Nanobody variants against a bacterial sulfurtransferase

The nanobody covered a largely helical surface of a bacterial sulfurtransferase, where aromatic rings, isoleucines and prolines lay among charged and polar side chains. All structures and outcomes here were computed, so every statement about binding is a prediction from a modelled interface rather than a measurement.

Target sequence: MKAWDAAGFPLERIGQMSVHELNARKASLQIIDVRSPGEWKKGHVPGAQHIFVPELAKRMAELDRNKPTAVYCGSGYRASIATSILKPQGFTDLWNVPGSWEAWKKAKLPVEGVDSK

Starting nanobody: QVQLQESGGGSVQAGGSLRLSCVASGSDYIIYAMDWYRQAPGKQRELVAGILRSGGIGYGDFVKGRFTISRDNAKNTVYLQMDSLKPEDTAVYYCAALAVDPSGIYDFYWGHGTQVTVSS

This is the structural model for those sequences.
Amino acid sequence: MKAWDAAGFPLERIGQMSVHELNARKASLQIIDVRSPGEWKKGHVPGAQHIFVPELAKRMAELDRNKPTAVYCGSGYRASIATSILKPQGFTDLWNVPGSWEAWKKAKLPVEGVDSK
Amino acid sequence: QVQLQESGGGSVQAGGSLRLSCVASGSDYIIYAMDWYRQAPGKQRELVAGILRSGGIGYGDFVKGRFTISRDNAKNTVYLQMDSLKPEDTAVYYCAALAVDPSGIYDFYWGHGTQVTVSS
């Protein structure tokens, strides 16, 4: 939509962090899972905090905007929405995770929060 | 405020097609993304498809290949073409928009939903 582009926001640079980098650094990162509650309950990245993306603007106060932050979803679309919400709000060290949860699962990395027990 | 109105829902036999529309209206907001979510009874809302202001498109895992999102910028309208419908696609389909006010605050806006029913 041309009117959107004309009035648009600065497209600031977002870091890119592989699932392997995320796994190596997860203890030191603020990690946000923006998937649905049902997806979250089926397993998530260890140490992640769950904020469903439509709620993120209202729940952003739960986050530390000065902490290095990685955002992921299922395949990447919702994470791009999340970074658009967070970046203008002073999250200065913000990372996308290419491939998101699908890449994490494909790489067979550790999973937390499965409610099968 | 941004207001969203869905249309095009209804009943169709399995294998059939429907085309959903969502018209956005309101003033003083810029729409950054328009999405379709769906919710079946007793289930959580899930992303079906979305389109960003930039033109980036995303689909939920289960709908890739069967559904196509598109938009008409002149009409502030997004469309969801749903082909090869299955009974499990039965749900209320919600239009959602990520919109931003002049101060740079993003928020999500929701339509009232349109029922899609697919019978076997």

Numbering ran sequentially along each chain, with no antibody scheme. At the start, the binder's Asp35, Leu47, Ile51 and Leu52 gathered around target Tyr77. In CDR3, Leu98, Tyr106 and Phe108 together covered target Pro54, Ile81, Ser84, Ile85 and Pro88. Framework residues Tyr37 and Trp110 also met target Pro54, while the binder's Ile30, Ile31 and Arg53 lay against target Trp4. Every edit was made in the binder, and each variant was compared with the parent sequence, meaning the best design up to that point.

Variant 1. Tryptophan in place of Gly50, in CDR2, scored far below the parent sequence. The glycine had only grazed target Tyr77, and the variant could not be placed reliably on the target. A large indole ring probably had no room so near the tyrosine.

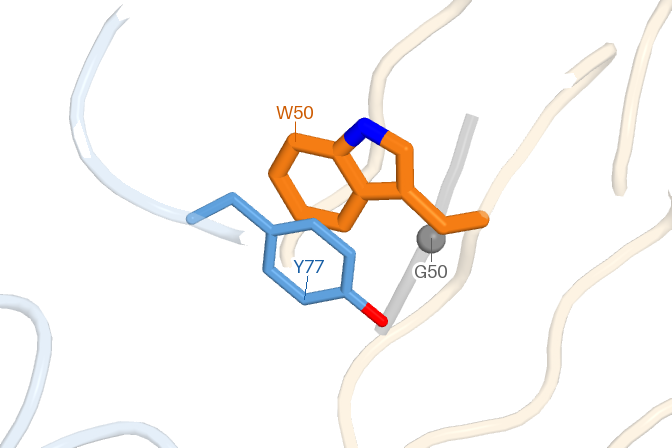
Tryptophan in place of Gly50 near target Tyr77, with the old side chain in gray, the new one in orange and target residues in blue. These views use one predicted model apiece and draw its polar contacts as dashes; the text goes by what most predictions agree on, which may be fewer bonds.

Variant 2. Glutamine in place of Tyr106, in CDR3, was predicted to be tolerated, scoring about level with the parent sequence. The tyrosine had rested on target Ser84, Ile85 and Pro88, whereas glutamine only brushed target Ala57, Ser84 and Ile85. The ring's packing therefore seemed dispensable, but the edit offered no gain and was not kept.

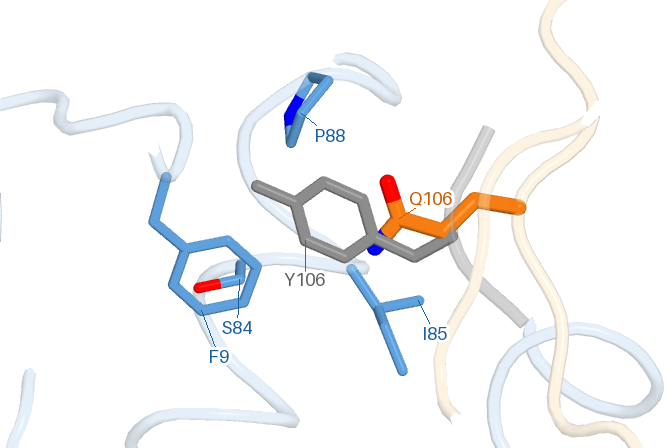
Glutamine in place of Tyr106, with target Phe9, Ser84, Ile85 and Pro88.

Variant 3. With leucine in place of both Gly58 in CDR2 and Tyr106 in CDR3, predicted binding was much weaker. Gly58 had lightly touched target Tyr77, and Tyr106 had covered target Ser84, Ile85 and Pro88. No dependable model of the new complex emerged. Since position 106 had accepted glutamine, crowding at position 58 was a plausible cause, though neither leucine was tested alone.

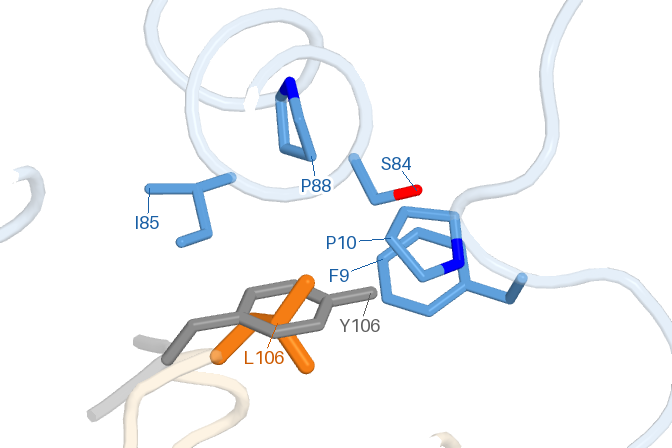
Leucine in place of Tyr106, with target Phe9, Pro10, Ser84, Ile85 and Pro88.

Variant 4. Arginine in place of Tyr59, in CDR2, left predicted binding essentially unchanged. Neither side chain made a consistent contact with the target, which may explain why exchanging a ring for a positive charge mattered so little. The parent sequence kept its tyrosine.

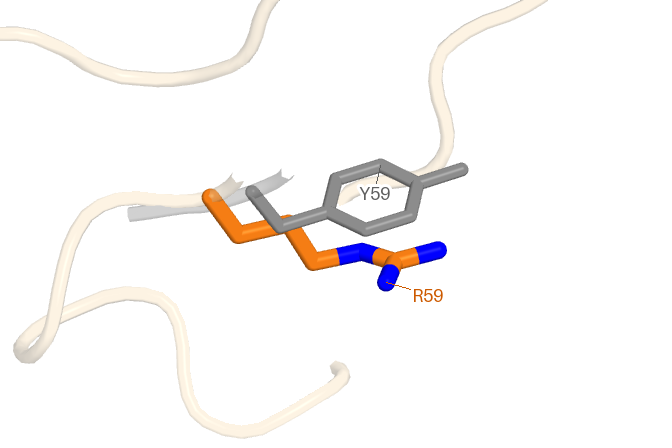
Arginine in place of Tyr59, with no target residue close enough to be drawn.

Variant 5. Tyrosine in place of Phe108, in CDR3, was expected to enhance affinity. The new ring retained the contacts with target Pro54 and Ile81 and also reached target Val53, while the binder's Ala33 settled against target Ile81. Adding a hydroxyl apparently allowed a closer fit without sacrificing the flat face suited to this nonpolar patch. This variant became the parent sequence.

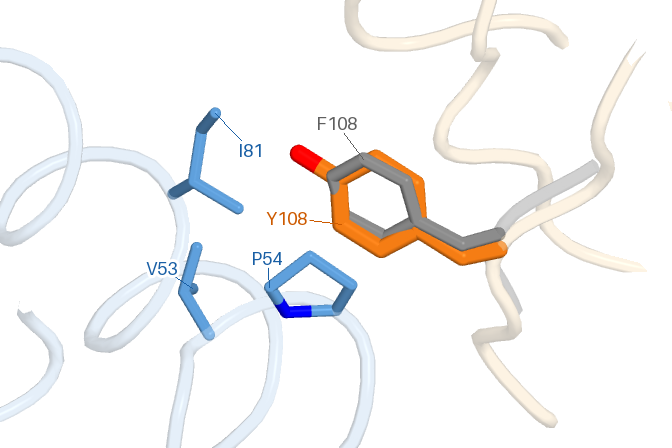
Tyrosine in place of Phe108, with target Val53, Pro54 and Ile81.

Variant 6. Aspartate in place of Gly58, together with arginine in place of Tyr108, was predicted to be severely damaging. Gly58 had skimmed target Tyr77, and Tyr108 had lain on target Val53, Pro54 and Ile81. The variant found no convincing binding position. A charge on that nonpolar patch, a side chain added beside target Tyr77, or both could have been responsible.

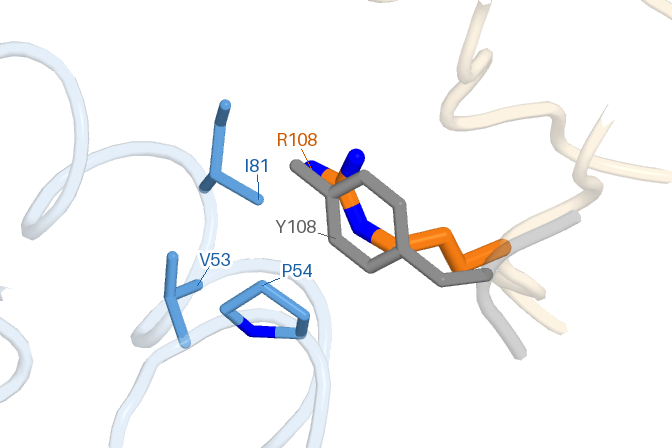
Arginine in place of Tyr108, with target Val53, Pro54 and Ile81.

Variant 7. Asparagine in place of Asp35, in CDR1, was expected to reduce affinity sharply. Aspartate had both hydrogen-bonded to target Tyr77 and packed against it, and asparagine kept only the hydrogen bond. That modest difference hardly explained so large a loss. One possibility was that the charged carboxylate accepted a stronger bond from the tyrosine hydroxyl than the neutral amide could.

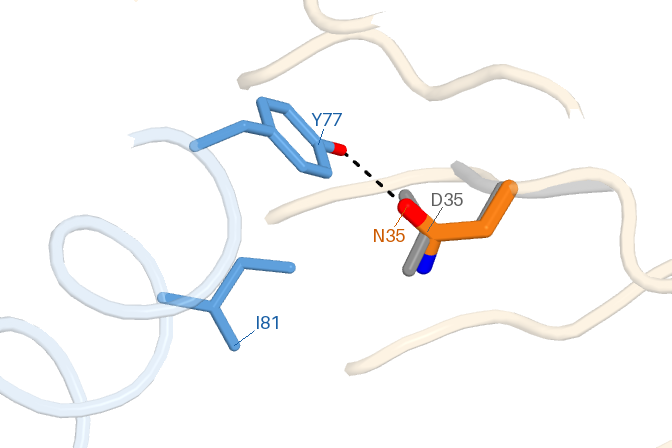
Asparagine in place of Asp35, with target Tyr77 and Ile81.

Variant 8. Glycine in place of Met34 in CDR1 and glutamate in place of Tyr106 together scored far below the parent sequence. Met34 had leaned on target Trp4, and Tyr106 on target Ile85 and Pro88, but the variant's contacts could not be established. Glycine may have loosened CDR1, or glutamate may have been poorly suited to its nonpolar neighbours.

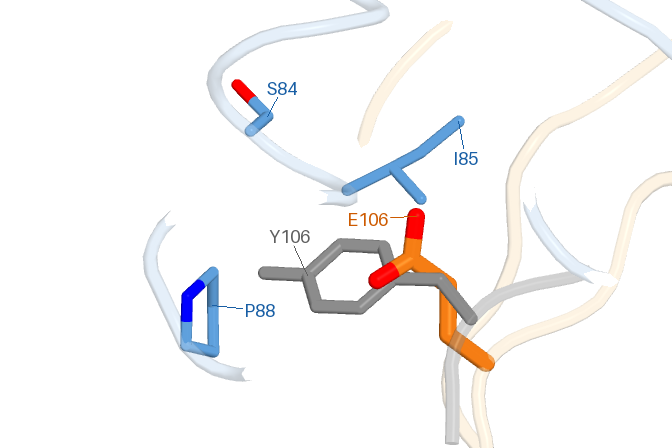
Glutamate in place of Tyr106, laid onto the earlier design's pose, with target Ser84, Ile85 and Pro88.

Variant 9. With phenylalanine in place of Ile31 in CDR1 and leucine in place of Gly104 in CDR3, predicted binding was stronger. The binder shifted on the target, and position 31 lost its contact with target Trp4. Gly104 had by then only grazed target Gln89, and leucine lightly touched both that residue and target Pro88. The binder's Asp61 also came near target Glu39, a like charge. These contacts did not readily explain the gain, and both edits entered the parent sequence.

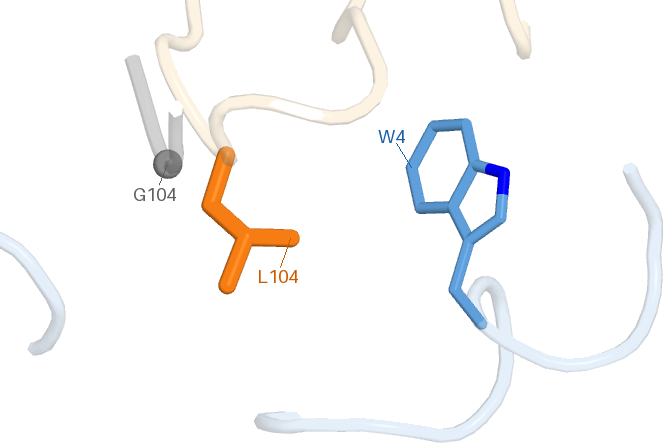
Leucine in place of Gly104, with target Trp4.

Variant 10. Isoleucine in place of Phe31, a return to the starting residue, and aspartate in place of Tyr32 together scored above the parent sequence. Tyr32 had rested on target Phe9, but neither new CDR1 residue held a contact. Elsewhere, the binder's Leu98 regained its packing against target Ile81, and Leu104 settled onto target Pro88. Releasing CDR1 may have let CDR3 sit more closely, although the two edits were not separated. Both were carried forward.

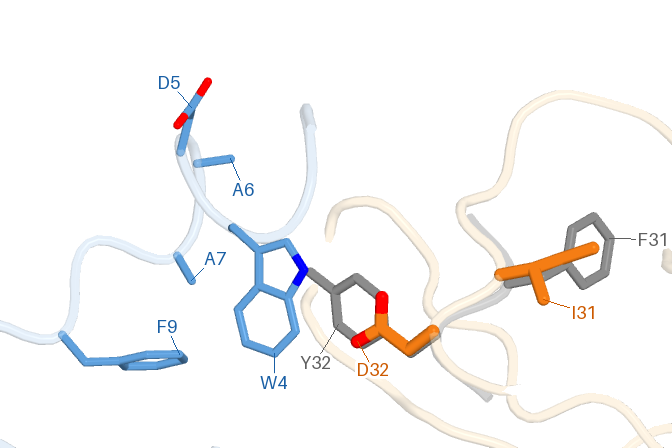
Aspartate in place of Tyr32 and isoleucine in place of Phe31, with target Trp4, Asp5, Ala6, Ala7 and Phe9.

Variant 11. Threonine in place of Ile57, in CDR2, was expected neither to help nor to hurt. Both residues made only glancing contact with target Tyr77, so a smaller, more polar side chain probably had little to disturb. The binder's Leu104 lost its packing against target Pro88 at no evident cost. The edit was not retained.

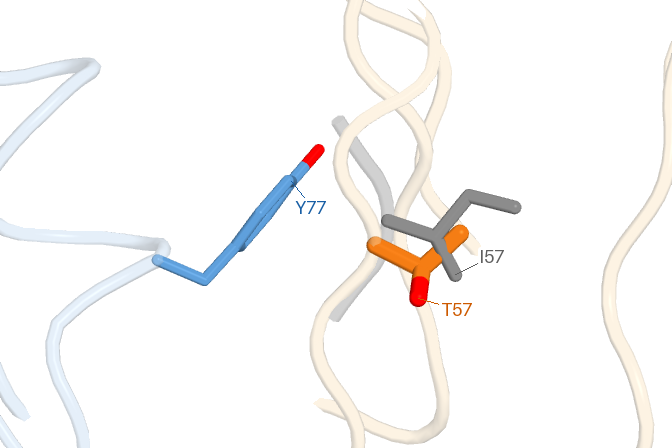
Threonine in place of Ile57, with target Tyr77.

Variant 12. Two CDR2 edits, threonine in place of Gly50 and proline in place of Arg53, were predicted to be highly damaging. Gly50 had sat just within reach of target Tyr77, while Arg53 no longer had a lasting contact. The variant gave no trustworthy arrangement with the target. As in variant 1, position 50 may have lacked room for a side chain, but proline could also have distorted the loop.

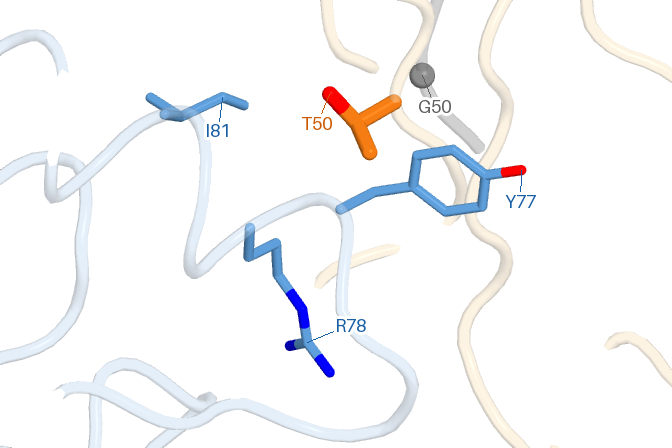
Threonine in place of Gly50, with target Tyr77, Arg78 and Ile81.

Variant 13. Isoleucine in place of Arg53, with valine in place of Leu98 in CDR3, gave weaker predicted binding. Position 53 had no regular contact before or after. Leu98 had spanned target Ile81 and Ile85, whereas the shorter valine reached only the first, and the binder's Leu104 no longer packed against target Pro88. Reduced nonpolar coverage was a reasonable explanation, though the valine was not tested alone.

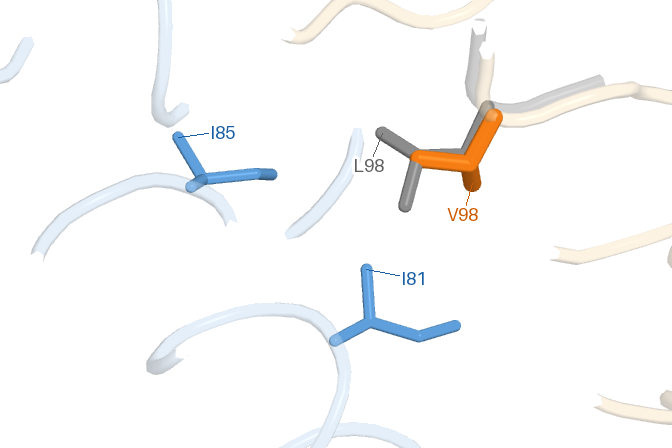
Valine in place of Leu98, with target Ile81 and Ile85.

Variant 14. Methionine in place of Gly58 and tryptophan in place of Tyr108 were together expected to hurt binding badly. Methionine lay against target Tyr77 and Arg78, where glycine had made little contact. Tryptophan stayed on target Pro54 and Ile81 and added a hydrogen bond to the backbone of target Val53. The richer contacts did not account for the loss, which may have reflected strain from fitting either larger side chain.

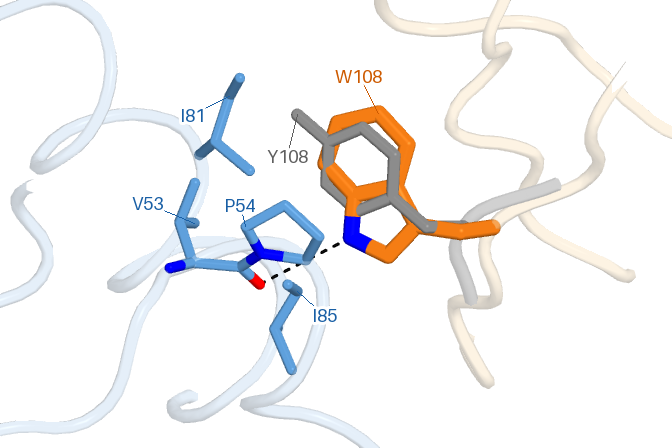
Tryptophan in place of Tyr108, with target Val53, Pro54, Ile81 and Ile85.

Variant 15. The variant with tryptophan in place of Asp32 and arginine in place of Tyr108 scored far below the parent sequence. Asp32 had held no stable contact, Tyr108 had covered target Pro54 and Ile81, and the new complex could not be modelled with confidence. A mismatch between arginine and the nonpolar patch would fit both this result and variant 6, but each included a second edit.

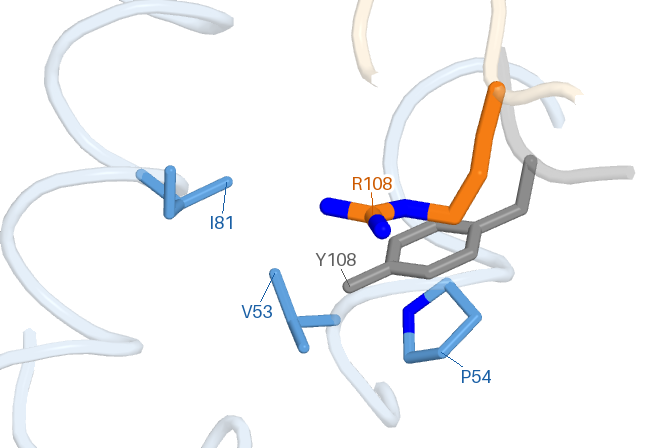
Arginine in place of Tyr108, with target Val53, Pro54 and Ile81.

Variant 16. Phenylalanine in place of Ile30 in CDR1 and serine in place of Arg53 were predicted to be tolerated, with no clear change. Both positions had touched target Trp4 in the starting design, but neither engaged the target steadily in the parent sequence or the variant. This edge of the binder seemed to contribute little by then, and the edits were not kept.

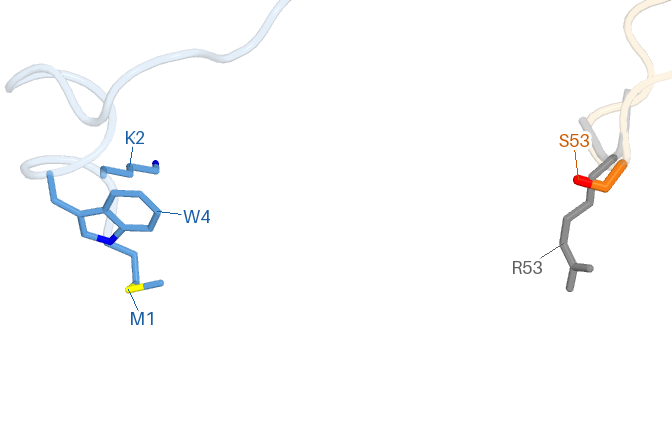
Serine in place of Arg53, with target Met1, Lys2 and Trp4.

Variant 17. With glutamate in place of Asp35 and leucine in place of Tyr108, predicted binding was far weaker. The edits replaced a hydrogen-bond partner of target Tyr77 and the ring lying on target Pro54 and Ile81, and no reliable binding geometry resulted. Glutamate kept the charge but may have reached too far, while leucine kept the nonpolar character but lacked a flat face. Either could have mattered.

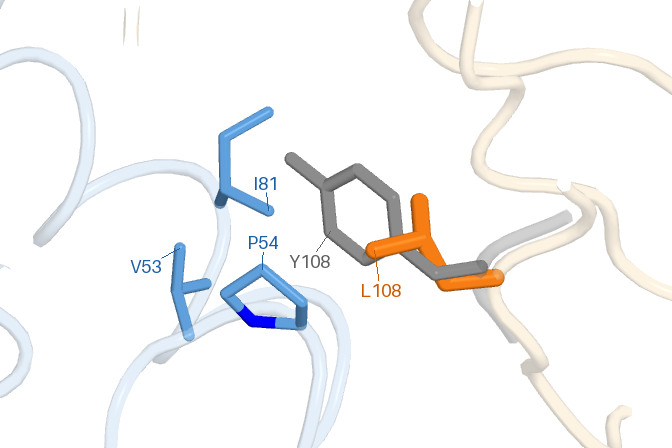
Leucine in place of Tyr108, with target Val53, Pro54 and Ile81.

Variant 18. Phenylalanine in place of Ile51 in CDR2, combined with arginine in place of Leu98, was expected to reduce affinity greatly. Ile51 had hydrogen-bonded through its backbone to target Tyr77, and Leu98 had bridged target Ile81 and Ile85. The variant's placement remained uncertain. Burying a charge against isoleucines would probably be costly, and the bulkier ring might also have displaced the CDR2 backbone.

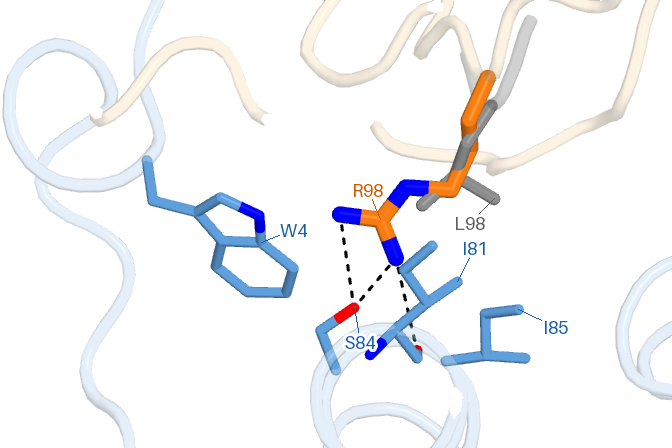
Arginine in place of Leu98, with target Trp4, Ile81, Ser84 and Ile85.

The best design overall was variant 10, which scored far above the starting nanobody and had a confidently predicted interface. It carried aspartate in place of Tyr32, leucine in place of Gly104 and tyrosine in place of Phe108.

Final sequence: QVQLQESGGGSVQAGGSLRLSCVASGSDYIIDAMDWYRQAPGKQRELVAGILRSGGIGYGDFVKGRFTISRDNAKNTVYLQMDSLKPEDTAVYYCAALAVDPSLIYDYYWGHGTQVTVSS

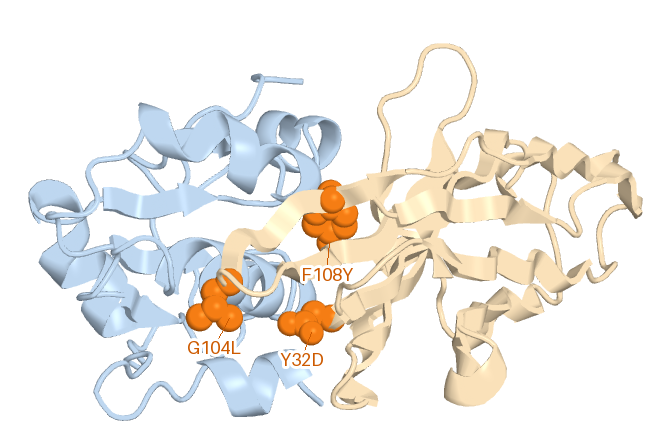
The whole final complex, with the target in pale blue, the binder in pale orange and the side chains that differ from the start as orange spheres.

The predictions favored a binder that fitted closely around target Tyr77, with hydrogen bonds from Asp35 and the Ile51 backbone and packing from Leu52. Aspartate was strongly preferred at position 35, where even asparagine was predicted to be very damaging. Glycine was the safest choice at binder positions 50 and 58. Every variant that added a side chain there scored far lower, although only tryptophan at 50 was tested alone.

On the nonpolar surface formed by target Pro54, Ile81 and Ile85, the predictions favored tyrosine at binder position 108, the only gain traced to a single edit. They also favored leucine at 98, on the evidence of paired edits. The binder's Ala33, Tyr37 and Trp110 added to this cover, while Gln44 and Leu47 met target Pro37 and Arg78, respectively; none of these was varied. The binder's Leu104 reached target Phe9 and Pro88, but its own contribution, like that of Asp32, was not isolated.

Binder positions 30, 53, 57 and 59 each accepted a substitution without predicted gain, and position 106 tolerated glutamine. Overall, the predictions favored keeping the aspartate and glycines around target Tyr77, and avoiding charged or markedly resized side chains at binder positions 98 and 108.